An arginine on a helix of the target, a DUF86 domain-containing protein from Ignavibacteria, sits amid the site bound in these models, with a patch of isoleucines, a run of other basic residues and an aromatic loop nearby. The binder is an antibody Fv. All structures are predictions, and every effect on binding is computed from them rather than measured.

Target sequence: MSKRDWKILFEDILDSIYKIDNYTKGIDFETFKSNSMLIDAVVRNIEIIGEASSKIPDEIKNNFSEVPWVKLKGIRNRIVHDYFGVDVEIIWKIIEKDLVELKQQIEIALKN

Starting Fv: VH: QITLKESGPTLVKPTQTLTLTCTVSGFSLTSSDVHWIRQPPGKALEWLGVINQSGETKYNAAFMSRLTITKDNSKNQVVLTMNNMDPVDTATYYCARTEIFYGFLDYWGQGTLVTVSS VL: DIQMTQSPSSLSASVGDRVTITCKASQDIEDDVAWYQQKPGKAPKLLIYDAKNRATGVPDRFSGSGYGTDFTFTISSLQPEDIATYFCQQYYTTQTTFGQGTKLEIK

Backbone model:
């Protein structure tokens, strides 16, 4: 995979994080919890993040070890494959903490 | 020092209810899932069920009519209750954990052998 | 439910041999496969997760591969302490399932 190809995938990840940030800006958990359309939009963008991440080769991931690749796969699997249904408290914790950390690491990686 | 330890009776009579307690240390039940798995002597592992971080449960369809998993986060305990025990339920019972975002079982208890006989 | 069909059910090999064990999933499970070692009288121990990643402290001779439905676990040079039963596990869904196990013996 060329340097240009993996940067596109990193940009796709970042774009979906920006969308989640925009959708949830100024919103507290109680408002998020009660808005099923907002929850669906966030879930959709987490799925996009996971799909883009899965296309990045291990060789590239090894060069960016500060990015939490294993956790990111786990987050997507929890949301997509979990038979408990959508766990809104987990999604909110992902937004507040895990996506903030991911965003910072992807932004660092894209600066070269 | 992540540990899980199963405790409870080692001998149960047919038709009785089995209660096993998994006591955990070194991690929080609010950030992990805990599974119960059993292994009949000389046989394969059988998944029984799981309780997630928020207290929701999922059971193997073959056992779901007899099985209850509960937990107490403040006591670091996960409890398996299995009704109407039969000699075929003789097995070593394990609890094991998955971190909230992972599916693999990174830490297992030592297991406890439960014998079901008259 | 997702079935994990493991083969062979038993295997005998000499020290230094390359050992290969396979699991086949009844549907596409991506790389959501773990491999466990269980020595007699002990709990299973995680060796490989996400099909190919070694768990912390697992020797280099243990490896895994696969994606989709077909998964392979390899011991590159069998050691005497590797006598155990080995299991695969799928965790593509919450209702996880295990392969039936492969009992490994040293000739």

Binder residues carry H: or L: for the heavy or light chain, and target residues have no prefix. Numbering is sequential along each chain and follows no antibody scheme. Each design is built on and compared with the parent sequence, the best one up to that point.

L:E30R replaces a CDR-L1 glutamate that forms a salt bridge with R76. Predicted affinity falls. The new arginine lies near R76, so the likely cause is that repulsion has replaced attraction.

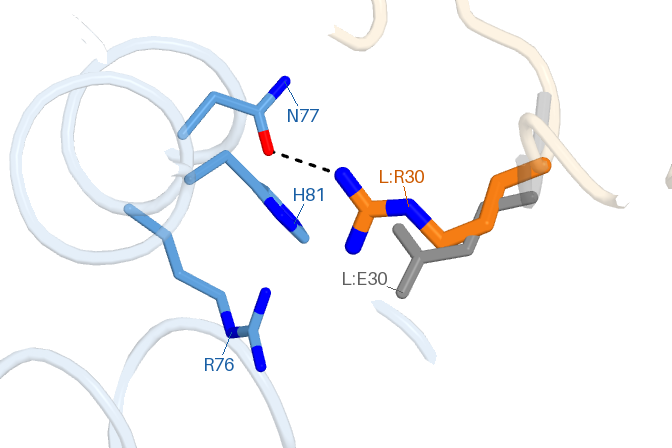
L:E30R with R76, N77 and H81; in close-ups the old side chain is gray, the new one orange and target residues blue. These views use one predicted model apiece and draw its polar contacts as dashes; the discussion ignores those that don't recur across predictions.

H:D33E lengthens the CDR-H1 acid paired with R78, the arginine amid the site. Predicted affinity is essentially unchanged. The salt bridge persists and H:Y102 picks up contact with K71, suggesting that either acid can serve R78.

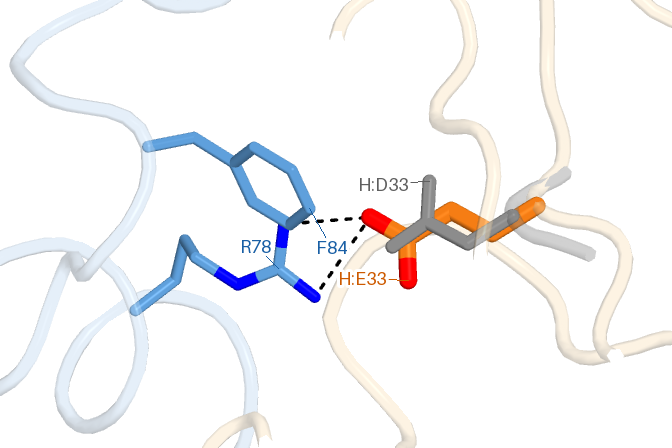
H:D33E with R78 and F84.

The next design combines H:E56L, H:I100W, H:F101Q and L:E30A. H:E56 rests on F84 near D87, and L:E30 pairs with R76. In CDR-H3, H:I100 touches I90 and makes a backbone hydrogen bond to R78, while H:F101 nestles among G74, I75, R78, I90 and I94. The predicted loss is large. No reliable binding pose emerges, though a polar glutamine in a largely hydrophobic patch and the missing acid are plausible causes.

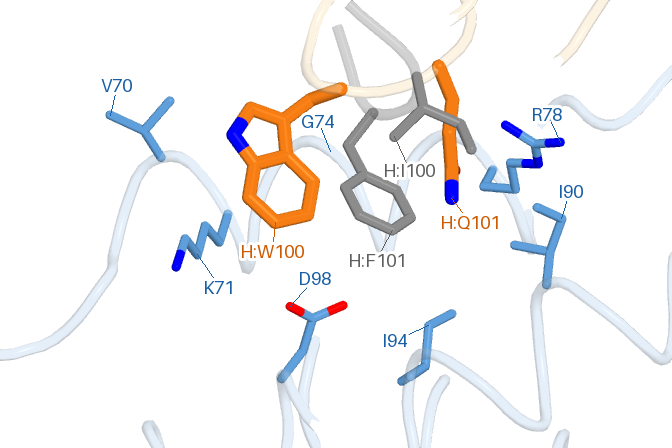
H:F101Q and H:I100W with V70, K71, G74, R78, I90, I94 and D98.

H:D33P, H:I100F, L:D31R and L:T93F replace, respectively, the acid at R78, the isoleucine against I90, an acid paired with K73 and a threonine that grazes Y83. The set is computed to be strongly unfavorable. The Fv cannot be placed with confidence, perhaps because acids facing a basic surface are removed and a positive charge is added.

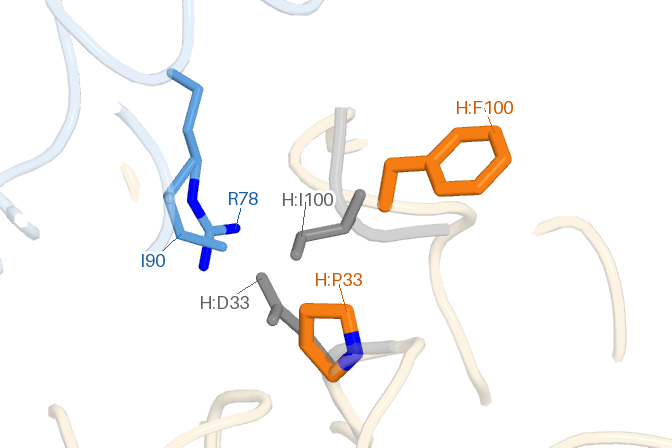
H:I100F and H:D33P with R78 and I90, the variant superimposed on the parent's pose.

L:E30Y, L:D31F and L:Y92F alter the acids paired with R76 and K73 and the CDR-L3 ring lying against H81. Predicted affinity falls sharply, and the pose is uncertain. Aromatic rings cannot replace salt bridges, which may account for the drop.

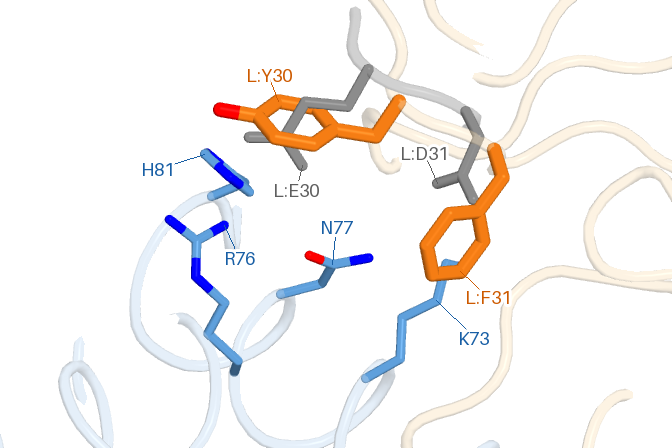
L:E30Y and L:D31F with K73, R76, N77 and H81.

L:Y92S, on its own, removes the ring against H81. The substitution is computed to be about neutral. Serine hardly reaches H81, so the ring's packing appears dispensable in this background.

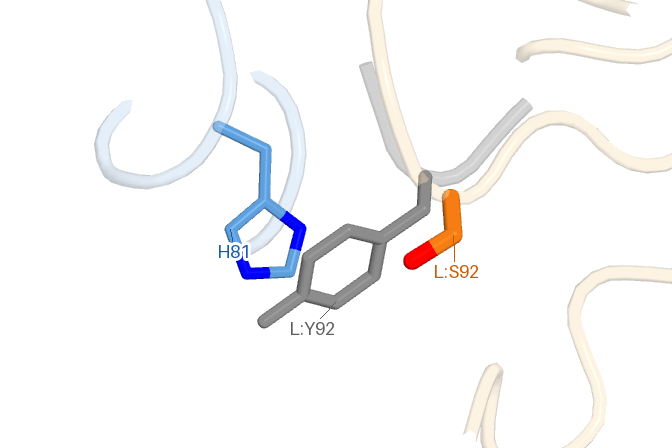
L:Y92S with H81.

H:E99Q, H:Y102F and L:T94G come together. H:E99 has no stable target contact, H:Y102 leans on V70, and L:T94 touches Y83 and F84 and hydrogen bonds to the Y83 backbone. Predicted affinity rises, and all three enter the parent sequence. H:F102 meets both V70 and K71, H:Q99 still lacks a steady partner, and L:G94 only brushes H81 and Y83. Better ring packing or removal of a charge could explain the gain, but neither is tested separately.

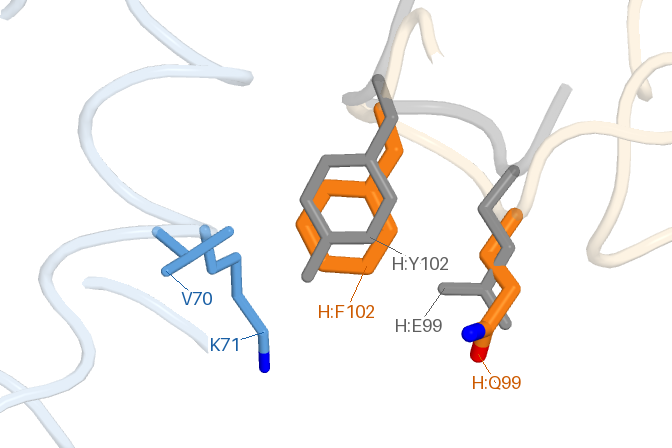
H:Y102F and H:E99Q with V70 and K71.

L:K52N, L:Y91L and L:G94L change the CDR-L2 lysine paired with D58, a tyrosine whose backbone hydrogen bonds to Y83, and the new glycine near H81 and Y83. The result is a predicted loss. L:L94 packs against Y83 and F84 and H:I100 regains its backbone bond to R78, but L:N52 and L:L91 scarcely reach their partners. The lost polar contacts probably outweigh these additions.

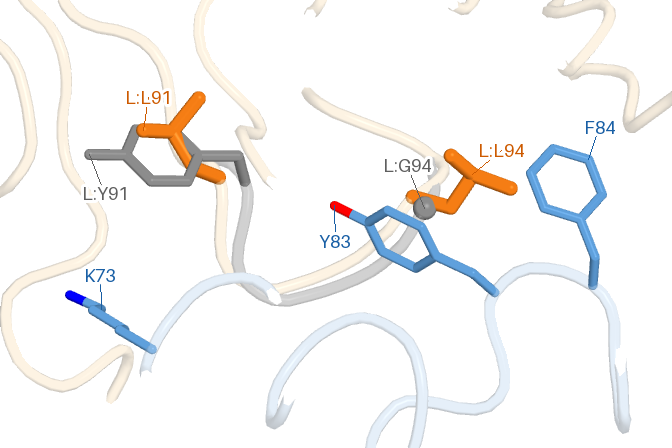
L:G94L and L:Y91L with K73, Y83 and F84.

Another design carries H:Q53K, H:F101Q, L:D32W and L:Y92D. H:Q53 hydrogen bonds to R78 and touches I90, H:F101 occupies the isoleucine patch, L:D32 engages K73 and N77, and L:Y92 both packs against and hydrogen bonds to H81. Predicted affinity falls steeply, with no trustworthy pose to inspect. Losing the phenylalanine, losing an acid at K73 and bringing lysine toward R78 could each contribute.

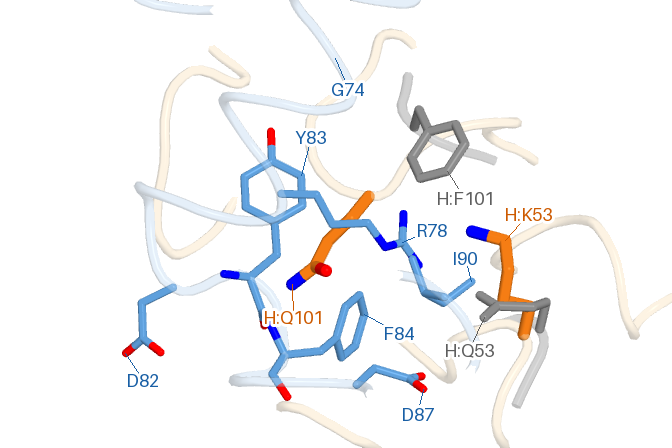
H:F101Q and H:Q53K with G74, R78, D82, Y83, F84, D87 and I90, the variant superimposed on the parent's pose.

H:T57M, L:E30Y and L:Y91M replace a threonine at the edge of F84, the acid at R76 and the tyrosine whose backbone bonds to Y83. The combination is computed to be highly unfavorable. L:Y30 only skims R76, H:M57 remains marginal, and the L:M91 backbone bonds to H81. Elsewhere L:D32 picks up R76, L:Y92 meets V80 and H:I100 meets R78, while H:F102 leaves V70 and K71 and H:S54 releases D87. The Fv seems to shift, possibly because R76 has lost its usual partner.

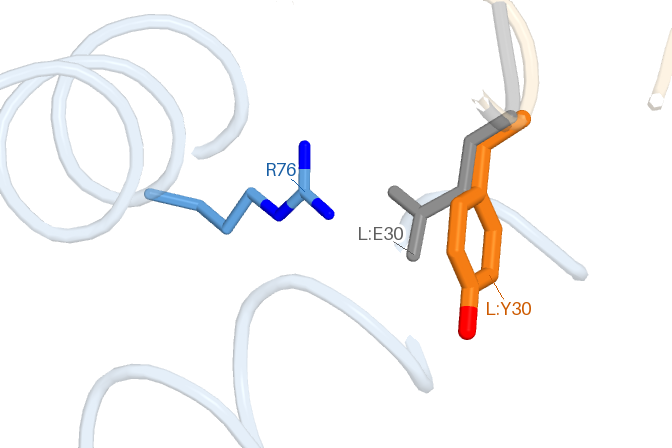
L:E30Y with R76, the parent binder superimposed on the new pose.

H:D33E, H:S54R and H:K58F affect the acid at R78, a CDR-H2 serine hydrogen bonded to D87, and a lysine lying across Y83 and F84. A large predicted loss follows. Yet H:E33 keeps its salt bridge, H:R54 forms one with D87, and H:F58 still touches both rings. One backbone bond disappears (L:Y92 to H81) and another appears (H:I100 to R78). These contacts do not explain the result.

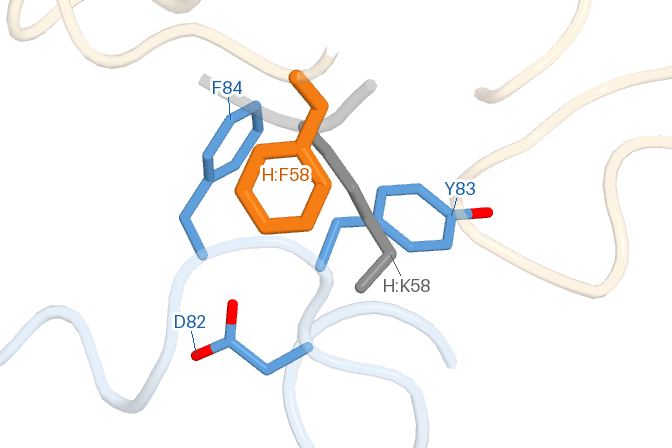
H:K58F with D82, Y83 and F84.

H:I100V, L:E30D and L:Y92A shorten the side chains that meet I90, R76 and H81, respectively. Predicted affinity falls far below that of the parent sequence. Without a dependable pose the cause is unclear, although trimming several contacts at once may cost more than trimming one.

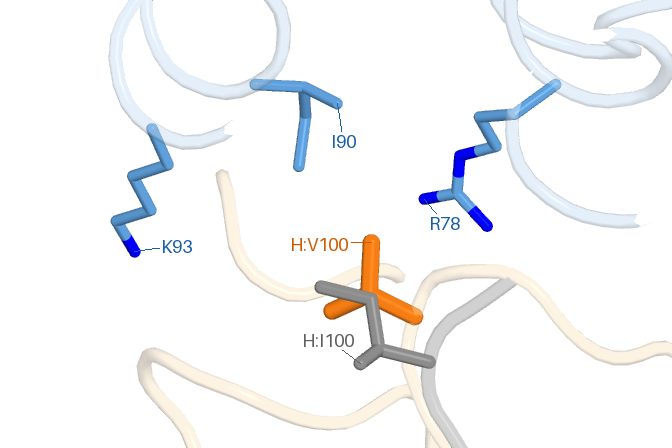
H:I100V with R78, I90 and K93.

H:G103P replaces a CDR-H3 glycine that lightly touches Y83. It is computed to be favorable and joins the parent sequence. Proline makes no stable target contact here, but H:I100 now packs against R78 and bonds to it through the backbone, while H:S54 loses its bond to D87. Since proline restricts backbone motion, it may hold the loop in a shape suited to the site.

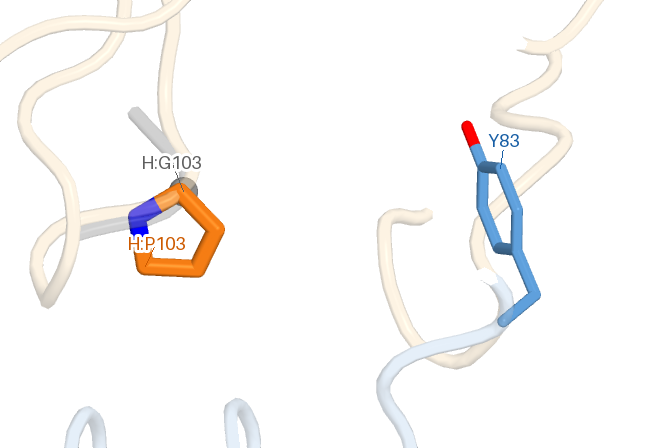
H:G103P with Y83.

H:S32N, H:D33E and H:Q53H change a serine with no steady partner, the acid at R78, and a glutamine that hydrogen bonds to R78 and D87 and touches I90. Predicted affinity stays about level, so the parent sequence stands. H:N32 finds no partner either, H:E33 keeps the salt bridge, and H:H53 retains only the I90 contact. The glutamine's hydrogen bonds therefore seem replaceable.

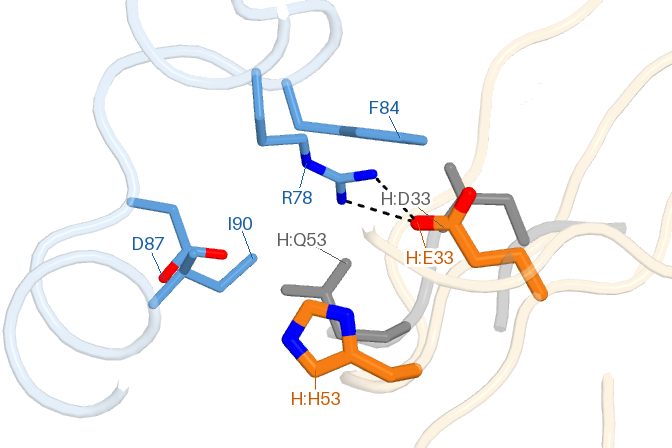
H:Q53H and H:D33E with R78, F84, D87 and I90.

H:N52S, H:F102Y and L:D32N alter an asparagine against F84, the ring on V70 and K71, and an acid paired with K73. There is no clear predicted gain or loss, and none is kept. Serine and tyrosine preserve the packing, and L:N32 hydrogen bonds to K73 and N77. A neutral amide may suffice because the nearby acids L:D31 and L:D50 remain.

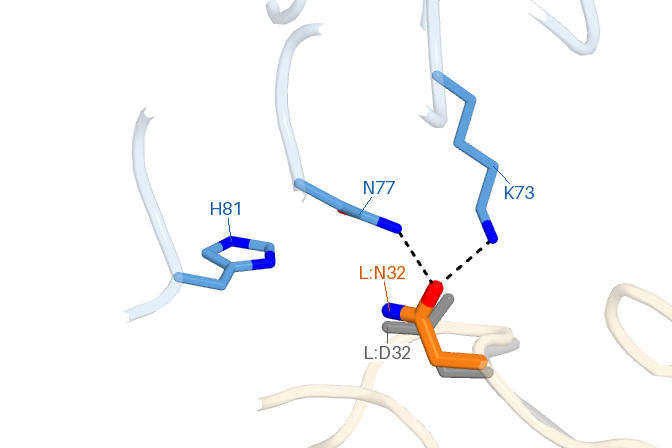
L:D32N with K73, N77 and H81.

H:D33E, H:N52S and H:Q53H revisit the residues facing R78, F84, D87 and I90, now alongside H:F104W, at a CDR-H3 phenylalanine with no stable target contact. The outcome is a predicted gain, and all four are kept. H:W104 reaches V70, H:H53 hydrogen bonds to D87 and touches I90, and H:E33 and H:S52 retain R78 and F84. The larger ring is a plausible source of the gain, since the other substitutions appear in neutral designs, but it is never tested alone.

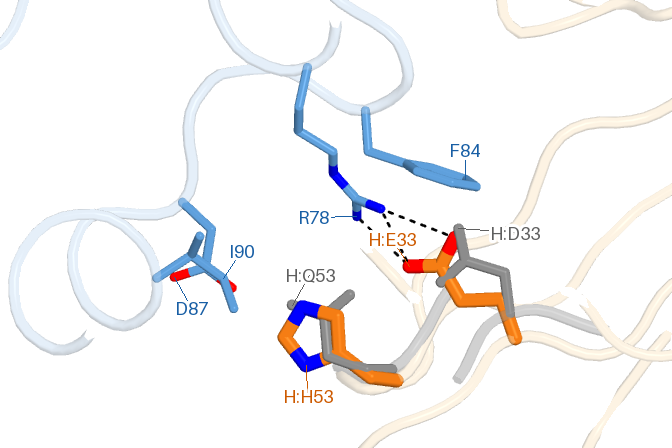
H:Q53H and H:D33E with R78, F84, D87 and I90.

This design is the best overall, with a confidently modelled interface and a large predicted gain over the start. It carries H:D33E, H:N52S, H:Q53H, H:E99Q, H:Y102F, H:G103P, H:F104W and L:T94G.

Final Fv: VH: QITLKESGPTLVKPTQTLTLTCTVSGFSLTSSEVHWIRQPPGKALEWLGVISHSGETKYNAAFMSRLTITKDNSKNQVVLTMNNMDPVDTATYYCARTQIFFPWLDYWGQGTLVTVSS VL: DIQMTQSPSSLSASVGDRVTITCKASQDIEDDVAWYQQKPGKAPKLLIYDAKNRATGVPDRFSGSGYGTDFTFTISSLQPEDIATYFCQQYYTGQTTFGQGTKLEIK

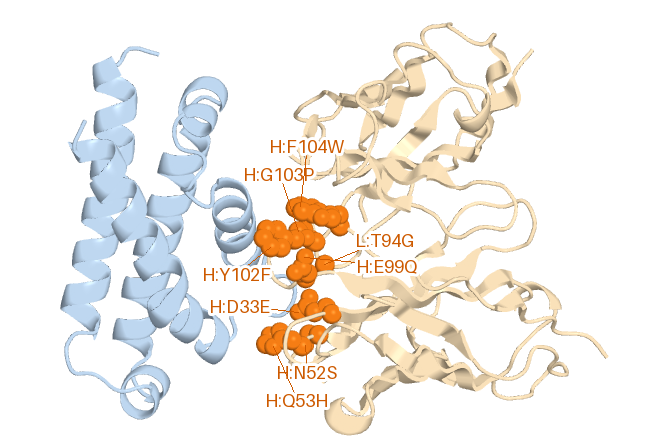
The whole final complex, with the target pale blue, the binder pale orange and side chains that differ from the start as orange spheres.

Against this target, the predictions favor a hydrophobic CDR-H3 flanked by acids. H:I100 and H:F101 cover R78 and the isoleucine patch, aromatic rings at H:102 and H:104 meet V70, and proline at H:103 probably steadies the loop, also touching Y83 in the final model. R78 accepts aspartate or glutamate at H:33. On the light chain, L:E30 pairs with R76, acids at L:31, L:32 and L:50 surround K73, and L:K52 answers D58. H:V50, H:S52, H:E56 and H:K58 pack around F84, and glutamine or histidine at H:53 spans D87 and I90. Serine at L:92 and asparagine at L:32 appear tolerated.

The clearest thing to avoid is a positive charge at L:30, facing R76. Every other replacement of L:E30 also accompanies a predicted loss, as do glutamine at H:101, the replacements tried at H:100, and bulky residues in place of the acids at K73. Those warnings come from combined substitutions, so the cost of each alone is unknown.